Researcher: The target is an anti-sigma factor antagonist from Streptosporangiaceae: MTTRLGVTVSHEATHTLVTLTGELDVISGERLSTVFGKLSEEGGTRLVVDASELTFCDSMGLRLLLEAHDRAVEAGGFMKLAGVRGVFRRILTVTGLHAAFPIYETLADALETLDD

The starting binder is this nanobody, with both chains numbered sequentially: QWQLVESGGGLVQAGGSLRLSCTASGFLDGVDLLGWYRQTAGNEREWVAFIFGEGFRIYADSVKGRFTISRDNAKNTVYLQMNSLKPEDTAVYYCAAQTLSEGAVSWGQGTPVTVSS

Structure prediction before any mutation:
Amino acid sequence: MTTRLGVTVSHEATHTLVTLTGELDVISGERLSTVFGKLSEEGGTRLVVDASELTFCDSMGLRLLLEAHDRAVEAGGFMKLAGVRGVFRRILTVTGLHAAFPIYETLADALETLDD
Amino acid sequence: QWQLVESGGGLVQAGGSLRLSCTASGFLDGVDLLGWYRQTAGNEREWVAFIFGEGFRIYADSVKGRFTISRDNAKNTVYLQMNSLKPEDTAVYYCAAQTLSEGAVSWGQGTPVTVSS
């Protein structure tokens, strides 16, 4: 089975780090949907998504991220998106959907917002 | 390749309603995002509502609960139902369609909406 998207989950003291590498689309998005589902079942509501190595994202990928964000916020948590680059950054910018998430230029910037 | 034509704008009193329509002249297969933006004088265009291919819909916080986006696949048309309108909703409303692989947005010419107090 060919894997086009890498998803790594690291459970930290104050948040869960989800690291995305590669291409997020309708085919690879099933893996991410499964990961977010498991995190939701475990009560993971403080999410930081590192997208710095994400090279492609289509509308299914955007939907999954938006749904995960809404679920986390509804549960009293958050989902912060860091390191958005390249074509994905351009798509978020021209659509204005960068305003739909808390987005940070770097993972370090996103983590700084957690120190309280 | 496709042309977007908006209609339904006009003058309405605060608290009133309008329904905007956007009809696409081309086939919409392959369009990832279809929706509405608005632009007030002196500001950049801001997103209002999108509908994704399978019906998932999102709204800007400023309009959530008051506006509803919908789509009629048979008519190749997307609608924006605007209820409980406020003077702050005064803007030119644009329909937009995008294929994400290209990173570009196709725009209509806009339909003005004026909400008087």

Modeller: Every structure and shift in binding here is a computed prediction, unconfirmed by measurement.

Researcher: Do D to S at position 32, F to K at position 52 and G to L at position 103 together push the binder's affinity up or down?

Modeller: Far down, by prediction, so the starting design remains the current lead. Binder D32 rests against target S59, F52 against target S59, L62 and L66, and G103 has no steady partner. The variant cannot be placed reliably. A charge beside two leucines may be costly, but this step cannot separate the changes.

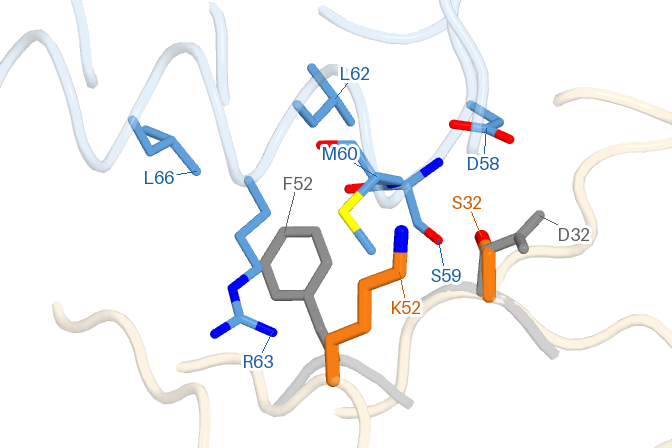
F to K at position 52 and D to S at position 32, overlaid on the earlier pose, with old side chains gray, new ones orange and target residues, including S59, L62 and L66, blue. Only one of the repeated predictions is pictured each time, with dashes for its possible hydrogen bonds; the description keeps to bonds found in a majority of the models.

Researcher: Predict which way I to V at position 58 shifts affinity.

Modeller: Neither way; predicted affinity is about the same, and the lead stays. In the CDR2 loop, I58 touches target L66 and L97, while the shorter valine reaches only L66. Elsewhere, binder K64 gains a salt bridge to target D70.

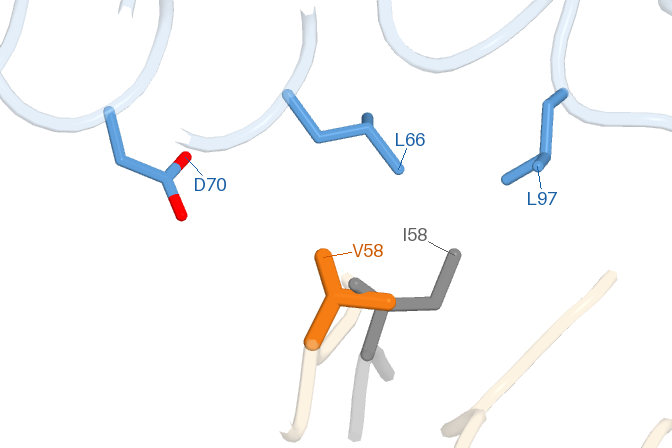
I to V at position 58, beside target L66, D70 and L97.

Researcher: Does F to E at position 52 reduce affinity?

Modeller: Yes, modelled affinity decreases. The variant's pose is uncertain, but a carboxylate is probably a poor substitute for a ring lying against target L62 and L66.

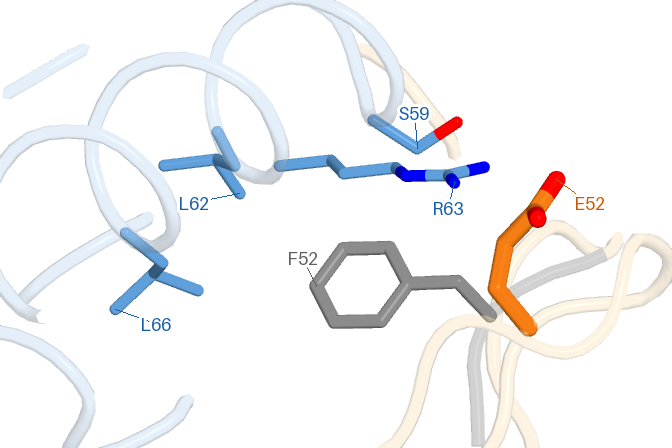
F to E at position 52, overlaid on the earlier pose near target S59, L62, R63 and L66.

Researcher: What is your view of D to S at position 32 alone, up or down?

Modeller: Down, the prediction says. This CDR1 aspartate sits against target S59. No dependable pose emerges with serine, so whether length or charge matters is unclear.

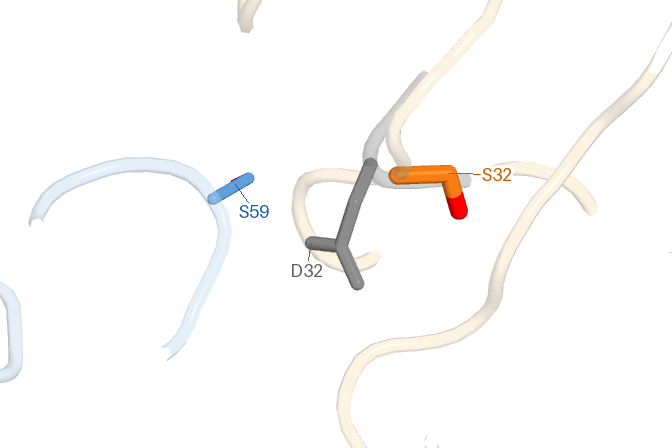
D to S at position 32, beside target S59.

Researcher: Predict the direction for L to S at position 100.

Modeller: Neither; computed affinity hardly moves, and leucine stays. In CDR3, L100 meets target D58, S59 and I91. Serine holds none of these contacts, and binder D32 also leaves target S59. The contacts don't explain why this costs so little.

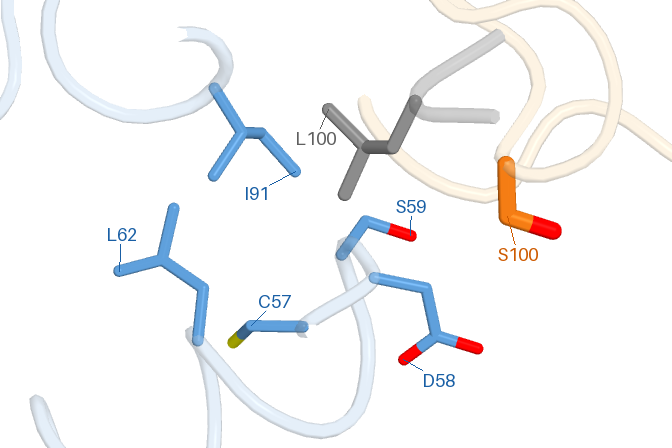
L to S at position 100, near target D58, S59 and I91.

Researcher: Do L to G at position 33, I to V at position 58 and E to L at position 102 reduce affinity?

Modeller: No, predicted affinity seems steady, and the lead is unchanged. Binder L33 only grazes target S59, T95 and L97, so glycine has little contact to lose. Valine again keeps target L66 and gives up L97. Neither residue at position 102 engages the target consistently.

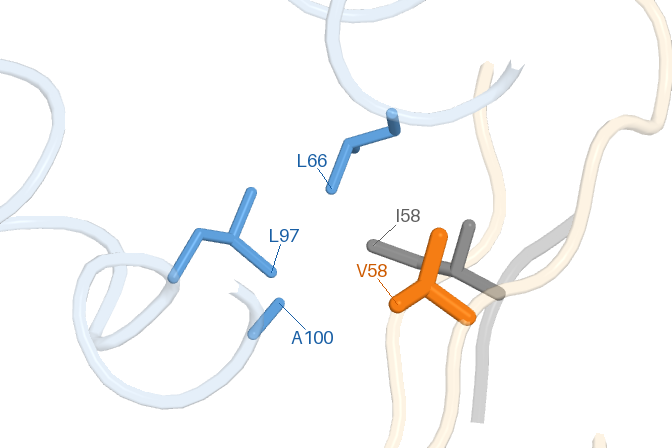
I to V at position 58, near target L66, L97 and A100.

Researcher: Take L to S at position 33, F to T at position 52 and L to F at position 100. Up or down?

Modeller: Sharply down in the prediction. The changes replace the lightly touching L33 and two packing residues, F52 and L100, and leave no trustworthy pose. Losing the ring against target L62 and L66 is a plausible cause, though the other changes may contribute.

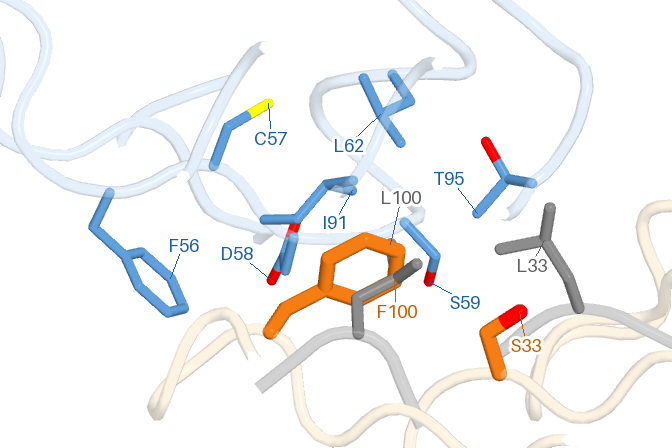
L to F at position 100 and L to S at position 33, near target D58, S59, I91 and T95.

Researcher: Which way does E to D at position 54 shift affinity?

Modeller: Upward, by a large predicted margin, and this becomes the current lead. E54 in CDR2 only brushes target R63, whereas aspartate lies against it and forms a salt bridge. The charge is the same, so the shorter side chain presumably positions it better. Binder K64 also pairs with target D70 and binder L100 reaches target T95, while binder W47 and F52 lose target G96 and S59, respectively.

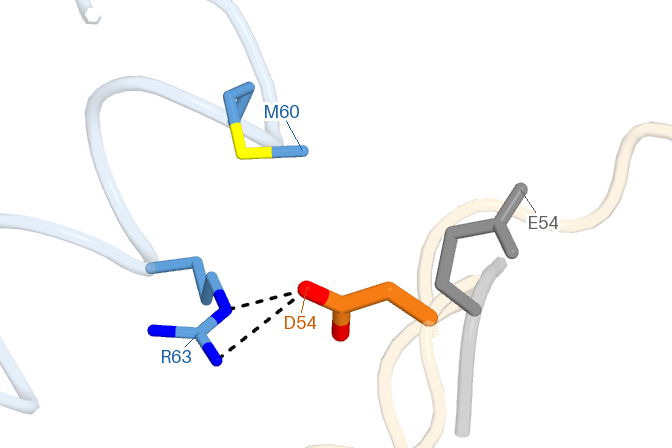
E to D at position 54, beside target M60 and R63.

Researcher: With D54 in place, does I to V at position 58 reduce affinity?

Modeller: No, modelled affinity holds, and the lead keeps isoleucine. Valine retains target L66 and loses L97, suggesting that this position's contact with L97 is dispensable.

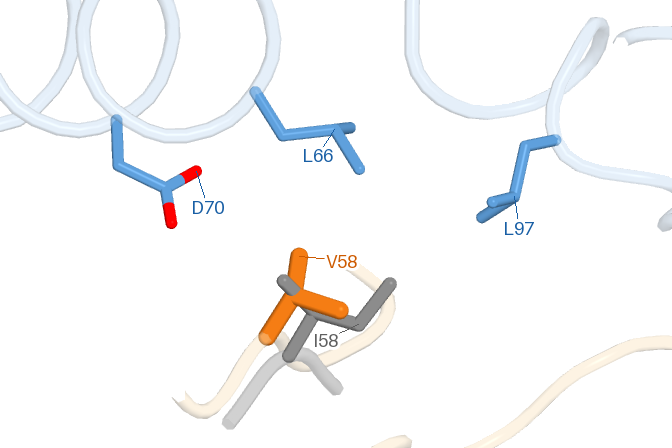
I to V at position 58, with target L66, D70 and L97.

Researcher: Would F to L at position 52, F to H at position 56 and I to L at position 58 push affinity up or down?

Modeller: Down, with a large predicted loss. In the lead, all three residues touch target L66, and both rings also lie against target R63. The variant has no reliable pose. Smaller, more polar or differently branched side chains may fit this helix poorly, but no single change can be blamed.

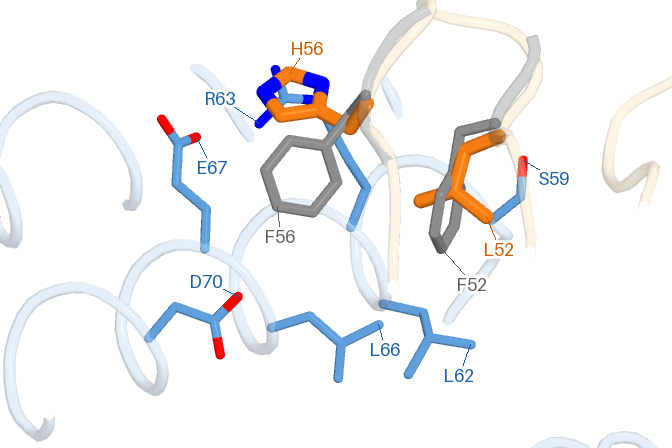
F to H at position 56 and F to L at position 52, overlaid on the earlier pose near target R63, L66 and E67.

Researcher: Predict the shift for F to I at position 52 alone.

Modeller: Downward; affinity is expected to drop steeply. F52 covers target R63 and L66, and the isoleucine variant cannot be positioned with confidence. Hydrophobicity alone seems insufficient: a branched side chain probably cannot replace the broad, flat ring.

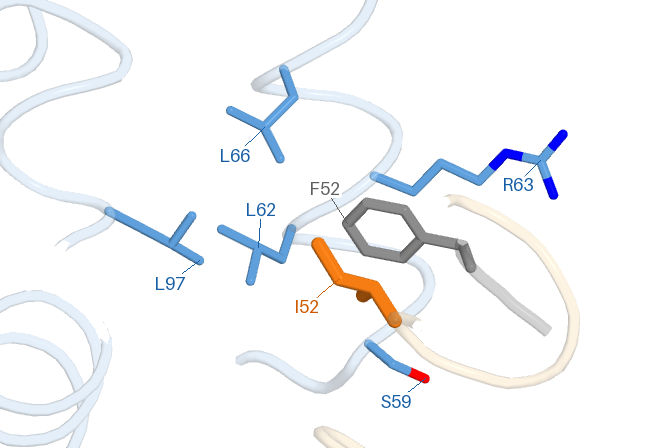
F to I at position 52, near target L62, R63 and L66.

Researcher: Do D to F at position 32, F to V at position 56 and Q to G at position 98 reduce affinity?

Modeller: Yes, computed affinity falls greatly. In the lead, D32 hydrogen-bonds to target S59, F56 spans target R63, L66 and E67, and Q98 skims target V94 and T95. Phenylalanine's side chain cannot make that hydrogen bond, and valine offers less surface, but without a settled pose these are only possible causes.

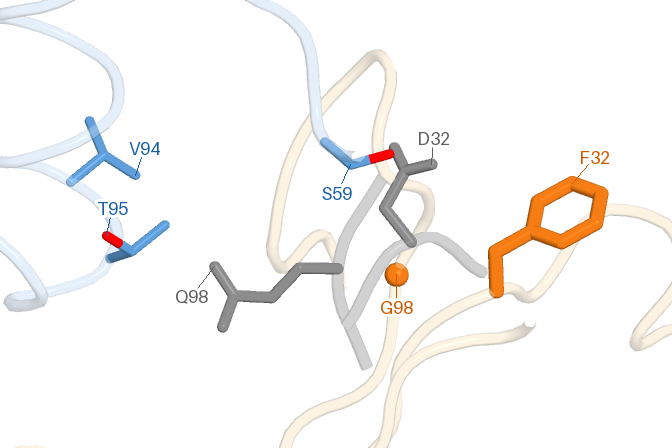
D to F at position 32 and Q to G at position 98, overlaid on the earlier pose near target S59, V94 and T95.

Researcher: Does G to L at position 103 move affinity up or down?

Modeller: Up, by prediction, and the change joins the current lead. Glycine makes no lasting contact, while leucine reaches from CDR3 to target R90, I91 and V94. It likely helps by burying nonpolar surface on that helix. The same change was part of the unfavorable first step, so a combination can hide a useful member.

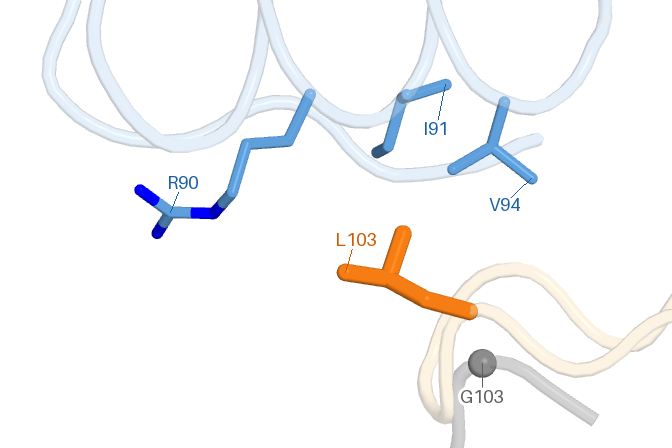
G to L at position 103, beside target R90, I91 and V94.

Researcher: On this lead, predict the direction for I to V at position 58.

Modeller: Neither; expected affinity is essentially unchanged, so valine is not adopted. Once more the contact with target L66 survives and the one with L97 goes.

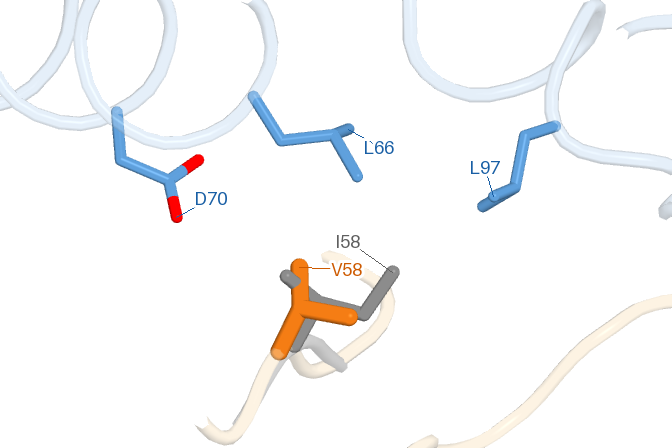
I to V at position 58, shown with target L66, D70 and L97.

Researcher: Do D to Y at position 32, F to Y at position 50 and L to K at position 100 weaken binding?

Modeller: Yes, predicted binding is far weaker. Y32 touches target S59 and M60 but lacks aspartate's hydrogen bond. Y50 keeps target L97 and adds packing and a backbone hydrogen bond with target T95. K100 loses leucine's contacts with target S59 and T95, and binder L103 slips off target R90. The losses apparently outweigh the new contacts, though each change's share is unknown.

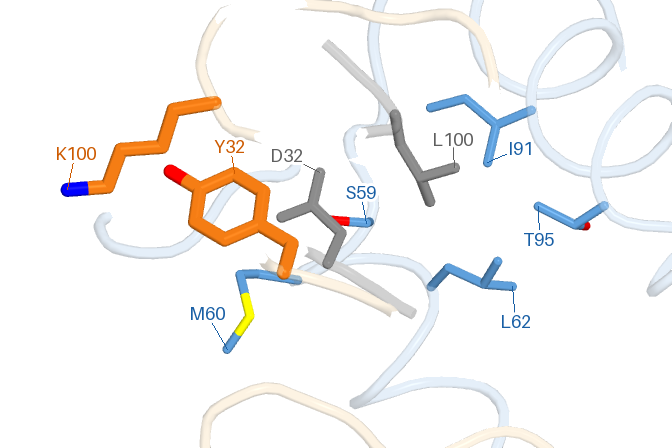
D to Y at position 32 and L to K at position 100, near target S59, M60 and T95.

Researcher: What about I to T at position 58, up or down?

Modeller: Neither, it seems from the prediction, and the lead stands. Isoleucine's packing against target L66 and L97 gives way to glancing contact with L66 and D70. This position appears to tolerate a small, neutral polar residue.

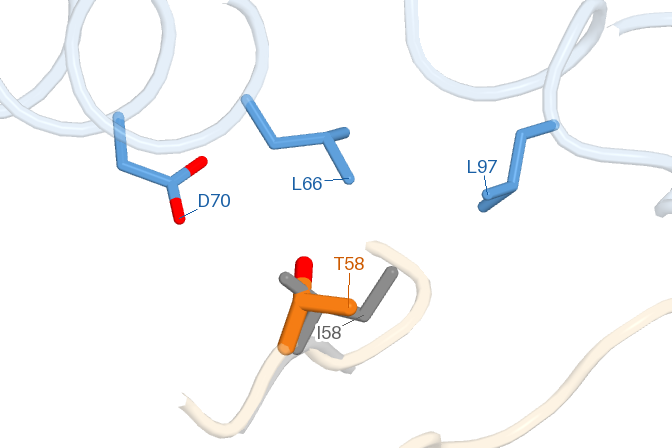
I to T at position 58, beside target L66, D70 and L97.

Researcher: Which direction do you predict for I to D at position 58?

Modeller: Downward; modelled affinity drops. Aspartate keeps target L66, loses L97 and brings its negative charge close to target D70. Binder D32 also loses its hydrogen bond to target S59. Since valine and threonine give up target L97 without evident cost, charge repulsion is the likelier explanation.

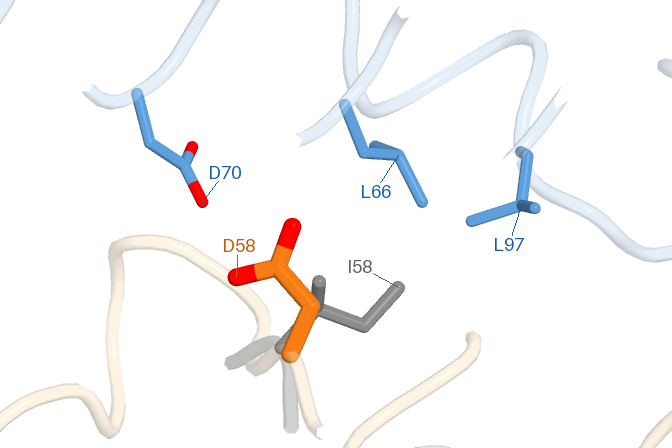
I to D at position 58, beside target L66, D70 and L97.

Researcher: Do L to I at position 33, I to V at position 58 and A to E at position 104 reduce affinity?

Modeller: No, predicted affinity increases, and all three enter the current lead. Position 33 trades faint contact with target T95 and L97 for faint contact with L62 and T95. V58 holds only target L66, and position 104 has no steady partner before or after. The contacts don't explain the gain. Valine alone was neutral, which points to the other changes or to the combination.

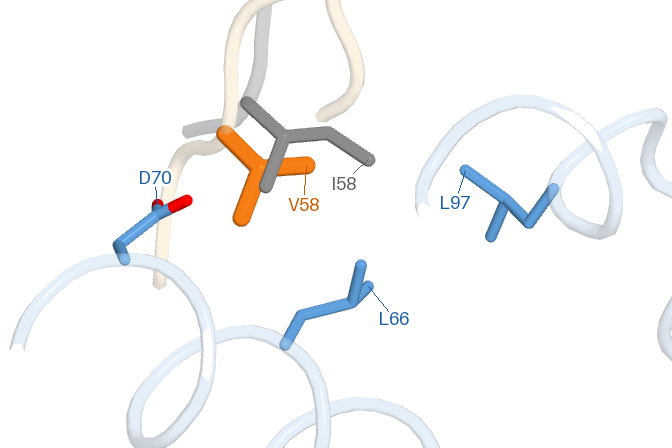
I to V at position 58, near target L66, D70 and L97.

Researcher: Which design is best overall?

Modeller: That one, with I33, D54, V58, L103 and E104. It has a confidently modelled interface and is predicted to bind far better than the start: QWQLVESGGGLVQAGGSLRLSCTASGFLDGVDILGWYRQTAGNEREWVAFIFGDGFRVYADSVKGRFTISRDNAKNTVYLQMNSLKPEDTAVYYCAAQTLSELEVSWGQGTPVTVSS

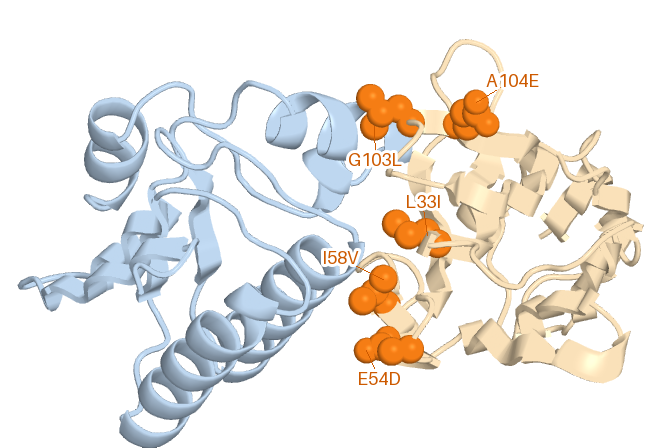
The whole final complex, with the target pale blue, the binder pale orange and side chains that differ from the start as orange spheres.

Researcher: What does this target want from a binder?

Modeller: The predictions favor nonpolar cover for a mostly helical site, with well-placed charges alongside. In CDR2 they favor phenylalanine at position 52, against target S59, M60, R63 and L66, and aspartate over glutamate at position 54, paired with target R63. Binder F56 lies on target R63 and E67, though it was only replaced in combinations. In CDR3 they favor leucine at position 103, reaching target R90 and I91, and in CDR1 aspartate at position 32, hydrogen-bonded to target S59.

Around these, binder W47 and F50 cover target L97, binder Y37 hydrogen-bonds to the backbone of target T95, binder Q98 rests on that same threonine, and binder K64 pairs with target D70. No step isolates their worth. Position 58 accepts isoleucine, valine or threonine, and position 100 tolerates serine in the starting design.

The predictions argue against replacing the ring at position 52 with a charged or branched side chain, trading D32 for serine, or putting a negative charge at position 58, next to target D70.